Biochemist: The target is an EthD domain-containing protein from Hypocreales, possibly just one domain of it, and the binder is a nanobody.

Target sequence: MSYVVTVLYPHREGATFDHKYYLDKHMPLVDRHWKPAGLQKWEIVDFDFSADGKAPQFSVAAVLTWKDEESSKAALAGPGGAEIVGDIVKFSSEQPIIIAGRLAATG

Starting nanobody: QVQLVESGGGLVQAGGSLRLSCAASGFTFSDYSSGWYRQAPGKEREFVAAILYGGGSTYYADSVKGRFTISRDNAKNTVYLQMNSLKPEDTAVYYCAVLLFWRGGIIVPNYYWGQGTQVTVSS

In silico complex, binder last:
């Protein structure tokens, strides 16, 4: 059962996010370690709209689709996990919030 | 107040064995995944082994597969690395690392590190 890990970077006054580093350096690092470990795809969302007209609560989401739950947890705790987590400070002033669950449906 | 204390390092001849321990405090052992990393002089820190919370699945770097075994003792809140058939290239400072998960989901992934224990393998 596919497992989806969503990484949300908070949008706060003064927060920064280096999109160029993220796509040019961080995501290739993720590919190198986590694709062989069962990461099937990743999708990056840049939030620019909230229906209430205010700034979105998050600026960026990374949606990571894994082959199963065990693979996602192993990858985070295994080879490369510390390097990837430690790299976050190089592109985000904010610590992300991570939520995860089973892929329940697609349309 | 997460604290990790490594022990069990030392000098050993090639082909010998050592058992490293990592005593953890400030959190419940079963709520985290833990691992061992090592750093030789002039080299970057490299992954050695990991053991996951829950089912206790294990992973190893290719260079140590079949020679090293990671395990944990939940009653003692301690992670072990049994190192057999040691080689001079295993010489390094060995670091214990943990990744904590907050109950009710992952809020912020945080890695915590010990101070390290020296392993020296003589030829």
């Amino acid at each position: 059962m596919s497992y989806v890990v969503t990484v949300l970077y908070p949008h706060r006054e003064g927060a920064t996010f280096d999109h160029k580093y993220y796509l040019d350096k961080h995501m290739p690092l993720v590919d190198r370690h986590w694709k062989p470990a069962g990461l099937q795809k990743w999708e990056i969302v840049d939030f620019d709209f909230s229906a209430d007209g205010k700034a979105p609560q998050f600026s960026v989401a990374a949606v990571l689709t894994w082959k199963d739950e065990e693979s996602s947890k192993a990858a985070l705790a295994g080879p490369g996990g510390a390097e990837i987590v430690g790299d976050i400070v190089k592109f985000s002033s904010e610590q992300p919030i991570i939520i995860a669950g089973r892929l329940a449906a697609t349309g | 107040q997460v604290q990790l204390v490594e022990s069990g390092g030392g000098l050993v001849q090639a082909g010998g064995s050592l058992r490293l321990s990592c005593a953890a405090s400030g959190f419940t052992f079963s709520d985290y995944s833990s691992g061992w990393y090592r750093q030789a002089p002039g080299k970057e820190r490299e992954f050695v082994a990991a053991i996951l919370y829950g089912g206790g699945s294990t992973y190893y770097a290719d260079s140590v597969k079949g020679r090293f075994t990671i395990s944990r003792d939940n009653a003692k809140n301690t992670v072990y690395l049994q190192m057999n058939s040691l080689k001079p290239e295993d010489t390094a400072v060995y670091y214990c690392a943990v990744l904590l998960f907050w109950r009710g989901g992952i809020i912020v992934p945080n890695y915590y590190w010990g101070q390290g224990t020296q392993v020296t393998v003589s030829s």

Where is the site?

Structural biologist: It spans a largely helical stretch of the target from E70 to V85, plus Q95 and the strand from I97 to A100. Numbering is sequential along each chain, with no antibody scheme. Every structure and outcome here is computed, a judgment of a predicted interface rather than a measurement.

Biochemist: The first step combines G55->S and Y59->H in CDR2 with P109->A in CDR3. How does it fare?

Structural biologist: It ranks higher than the start and becomes the template, the best design so far, on which replacements are made. The start has no reliable placement. Now H59 rests against target A74, S55 grazes target E70 and K73, and A109 lightly meets target V85 and I98. The three share the credit.

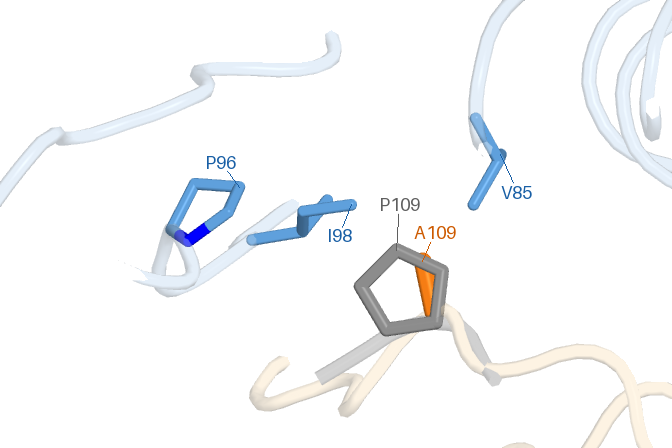
P109->A beside target V85, P96 and I98, with the old side chain gray, the new one orange and target residues blue. In every panel, a dashed line is a polar contact in that particular model; the text counts only contacts that most of the models share.

Biochemist: What about L99->P and L100->P in CDR3?

Structural biologist: The calculation favors the pair, and both stay. Position 99 keeps target L76 and adds A77, while 100, previously without a stable partner, meets target L76 and V85. Binder W102 and A109 gain contacts, though F101 leaves target L76. The prolines may stiffen the loop against this nonpolar patch.

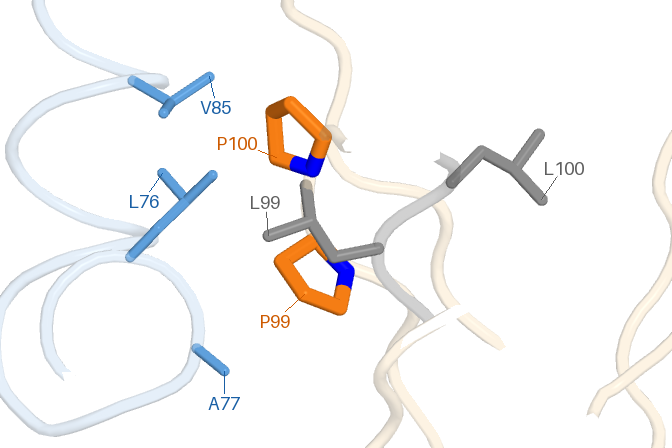
L99->P and L100->P with target L76, A77 and V85.

Biochemist: And G54->Q in CDR2?

Structural biologist: That is inferior by the score, so glycine remains. Glutamine turns a faint contact with target K73 into a hydrogen bond, but binder Y53 loses its backbone bond to that lysine. The turn may need glycine's flexibility.

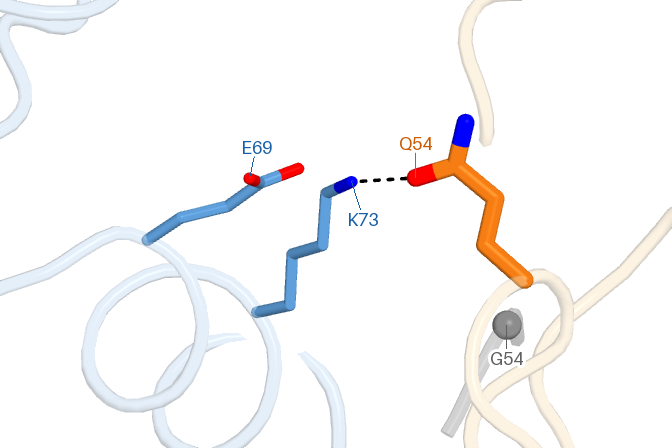
G54->Q near target E69 and K73.

Biochemist: What does F29->S do in CDR1?

Structural biologist: By the model, it makes the design more likely to bind, and it joins the template. Neither residue touches the target consistently, so contacts don't explain the gain.

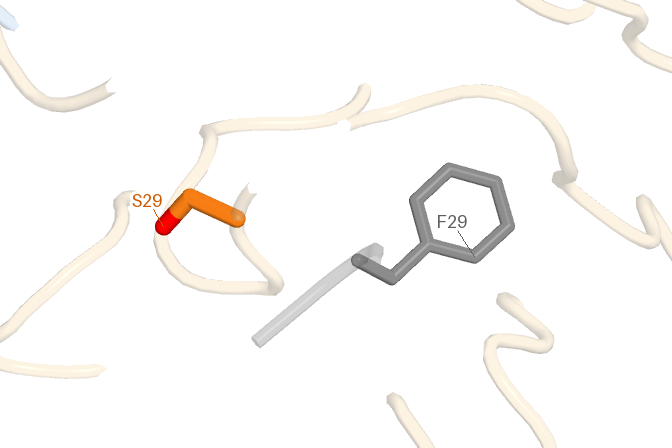
F29->S, with the old binder laid onto the new pose and no target residue close enough to draw.

Biochemist: How about I107->F in CDR3?

Structural biologist: It ranks lower and is dropped. The ring lies against target I98, which isoleucine only brushes, but binder A109 loses target P96 and I98, and framework Y37 loses target A82. The bulk may displace its neighbors.

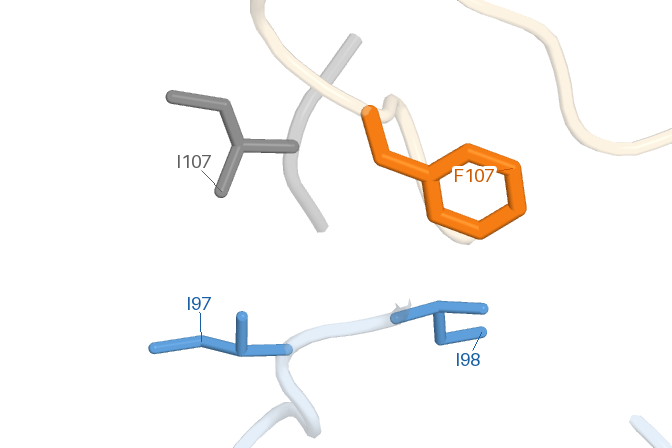
I107->F beside target I97 and I98.

Biochemist: Next, S55->D in CDR2 with Y111->I in CDR3?

Structural biologist: The calculation strongly disfavors them, and neither is kept. In the template, S55 hydrogen-bonds to target E70, while Y111 bonds to the backbone of target L76 and covers G81, A82 and V85. Now no dependable pose emerges. Aspartate could repel E70 and isoleucine lacks a hydroxyl, but this step cannot separate the effects.

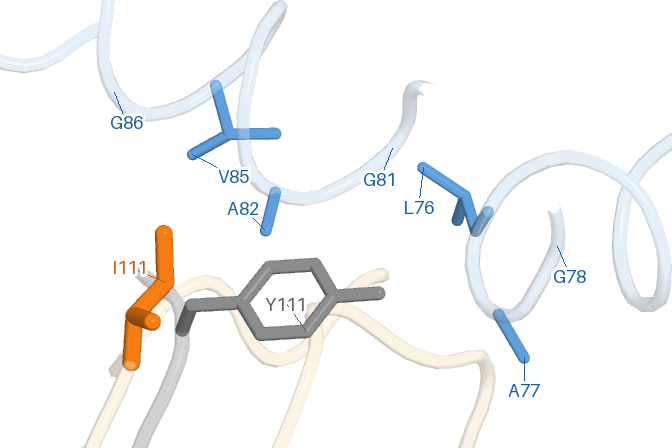
Y111->I with target L76, G81, A82 and V85.

Biochemist: And V108->I with Y111->K, both in CDR3?

Structural biologist: The result ranks far lower, leaving the template unchanged. Position 108 loses its light touch on target Q95, and lysine holds none of tyrosine's partners. The pose shifts, pulling binder Y37 from target G78 and A82. A charge probably suits tyrosine's nonpolar seat poorly, though either replacement could contribute.

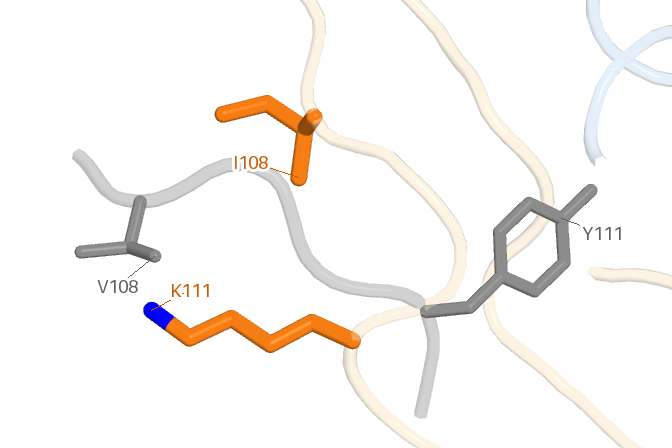
V108->I and Y111->K, with the old binder laid onto the new pose and no target residue near enough to draw.

Biochemist: What happens with L52->F in CDR2?

Structural biologist: It is far less likely to bind, by the model, so leucine stays. L52 nestles against target K73 and A74, whereas with phenylalanine the binder has no convincing placement. The rigid ring may not fit so close to the helix.

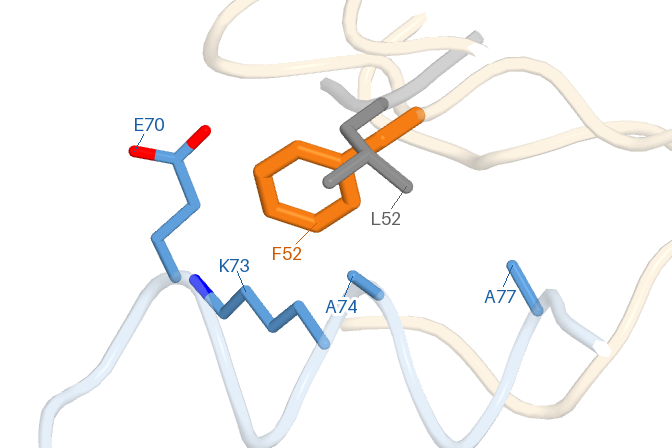
L52->F near target E70, K73, A74 and A77.

Biochemist: What about Y111->N alone?

Structural biologist: It is far inferior by the score and is discarded. Of tyrosine's contacts, only a trace of target A82 survives, and binder Y37 and A50 lose their hold on the target despite new contacts elsewhere. Asparagine can hydrogen-bond, but seems too short to reach target L76.

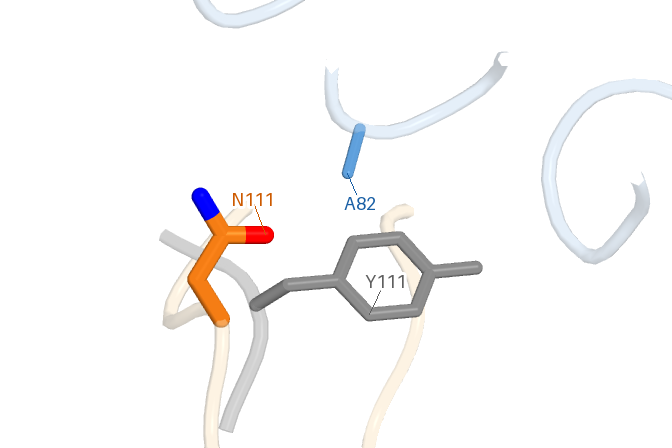
Y111->N beside target A82, with the old binder laid onto the new pose.

Biochemist: And W102->E in CDR3?

Structural biologist: This one ranks higher and is carried forward. Tryptophan leans on target V5, L76 and I98, while glutamate has no lasting partner. Those lost contacts don't account for the gain, though they suggest the ring is dispensable.

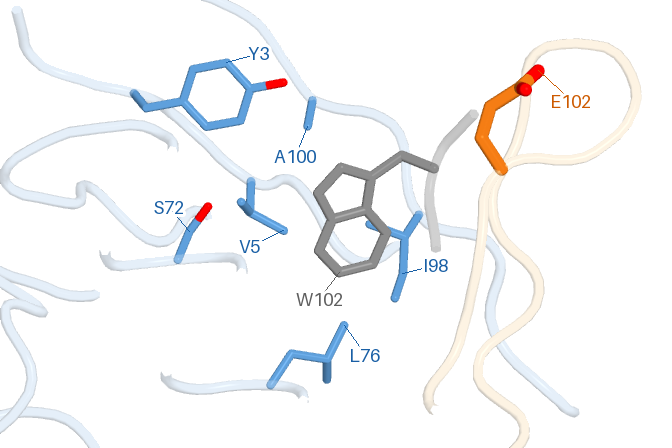
W102->E with target V5, L76, I98 and A100.

Biochemist: How does Y111->S compare?

Structural biologist: The calculation disfavors it heavily, and tyrosine is retained. The bond to target L76 and the cover over G81, A82 and V85 give way to an uncertain pose. A hydroxyl apparently achieves little without the ring that positions it.

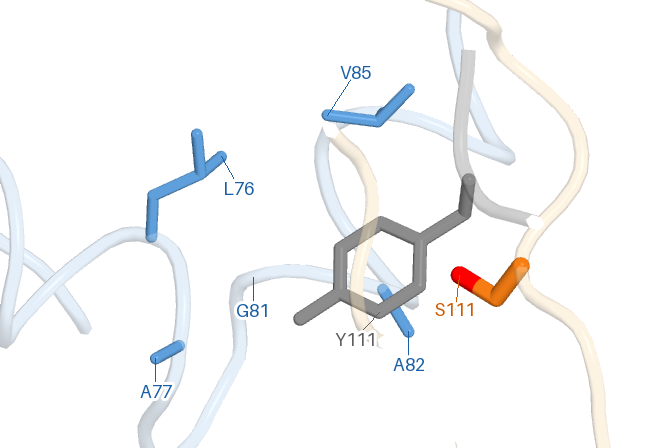
Y111->S with target L76, G81, A82 and V85.

Biochemist: What of P99->S, N110->T and Y111->R together in CDR3?

Structural biologist: They rank far lower, and all are dropped. In the template, P99 sits against target L76 and A77, N110 skims target V85 and Q95, and Y111 holds its helical patch. The variant finds no trustworthy pose. Losing tyrosine could suffice, so this says little about the other two.

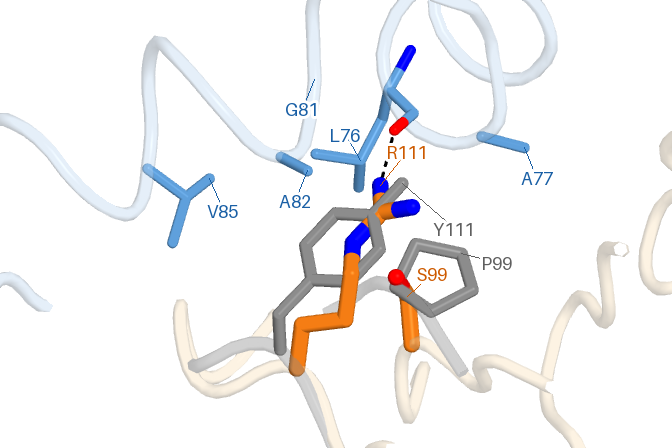
P99->S and Y111->R near target L76, A77, A82 and V85.

Biochemist: Suppose A109->P restores the original residue?

Structural biologist: The design is less likely to bind, by the model, so alanine stays. A109 touches target P96 and makes a backbone hydrogen bond with it, while proline meets target Q95 instead. Proline has no backbone NH to donate, which plausibly explains the loss.

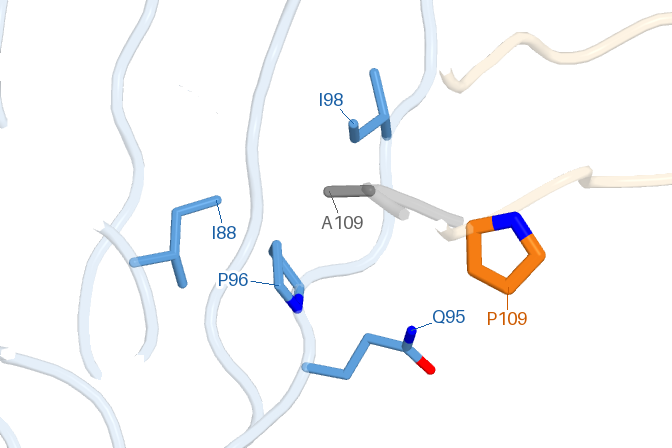
A109->P beside target Q95, P96 and I98.

Biochemist: And Y111->L?

Structural biologist: By the score it is much inferior, and the template stands. Leucine keeps target A82 but loses G81, V85 and the bond to L76. Nonpolar bulk alone seems insufficient here.

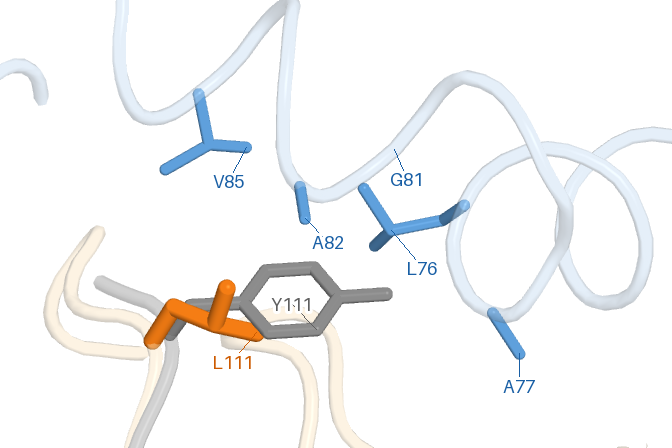
Y111->L with target L76, G81, A82 and V85.

Biochemist: How do P100->M and V108->Y fare in CDR3?

Structural biologist: They are favored by the calculation and enter the template together. Position 100 keeps target L76 and trades V85 for K73, while 108 gives up target Q95. Binder Y37 moves its hydrogen bond from the backbone of target G78 to that of A77, binder F47 gains A77, and binder A109 gains L76. Flexible methionine may suit the hydrocarbon stem of K73, but neither replacement is tested alone.

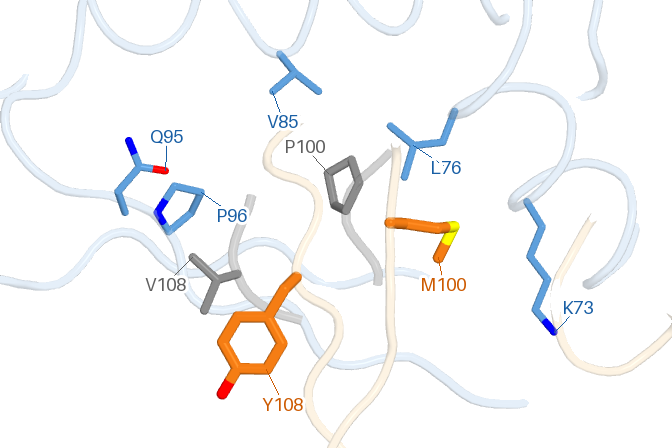
P100->M and V108->Y with target K73, L76, V85 and Q95.

Biochemist: What about I106->A in CDR3?

Structural biologist: It ranks much lower and is not kept. Isoleucine presses against target I97, which alanine scarcely reaches, and binder I107 loses target I98 too. The larger side chain probably secures the loop along the strand.

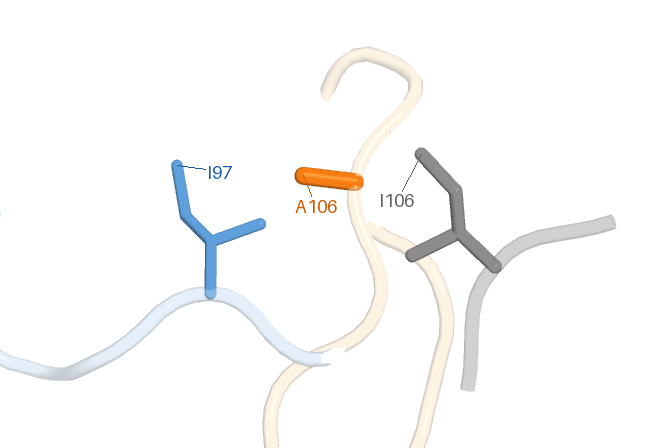
I106->A beside target I97, with the old binder laid onto the new pose.

Biochemist: And A109->Y with N110->Q in CDR3?

Structural biologist: By the model, that design is much less likely to bind, so both are set aside. Alanine touches only target L76, while tyrosine adds V7, V85, I88, P96 and I98. Position 110 goes from grazing target Q95 to hydrogen-bonding with it, and binder M100 loses target K73. Crowding is possible, but the contacts don't explain so large a drop.

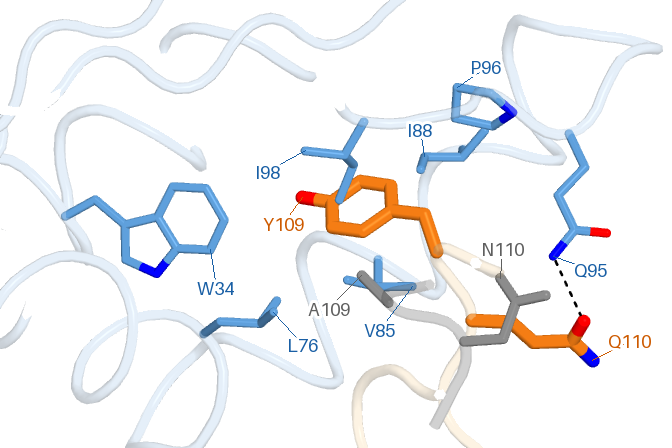
A109->Y and N110->Q among target L76, V85, I88, Q95, P96 and I98.

Biochemist: Which design is best overall?

Structural biologist: The template formed by P100->M and V108->Y. It ranks far higher than the start, with a confidently predicted interface.

Final nanobody: QVQLVESGGGLVQAGGSLRLSCAASGFTSSDYSSGWYRQAPGKEREFVAAILYGSGSTHYADSVKGRFTISRDNAKNTVYLQMNSLKPEDTAVYYCAVPMFERGGIIYANYYWGQGTQVTVSS

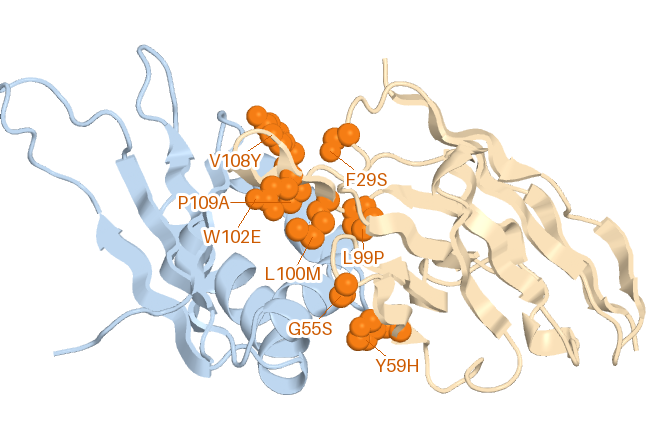
The whole final complex, with the target pale blue, the binder pale orange and side chains that differ from the start as orange spheres.

Biochemist: So what does this target want from a binder?

Structural biologist: The predictions most clearly favor tyrosine at binder 111, its ring over target G81, A82 and V85 and its hydroxyl reaching the backbone of L76. Every alternative tried ranks far lower. They also favor leucine at 52 against target K73 and A74, and isoleucines at 106 and 107 along target I97 and I98, with 107 bonding backbone to backbone.

Around these, the modelled interface uses nonpolar P99, M100 and A109 over target L76 and A77, small hydroxyl-bearing S55 and S57 toward target E70, H59 on target A74, and the backbone of Y53 bonded to target K73. Framework aromatics Y37, F47 and W113 meet the target between A77 and A82, although they are never varied.

The predictions argue against phenylalanine at binder 52 or 107, glutamine for glycine at 54, alanine at 106 and proline at 109. They do not consistently reward extra contacts, particularly when a larger side chain gains them at a neighbor's expense.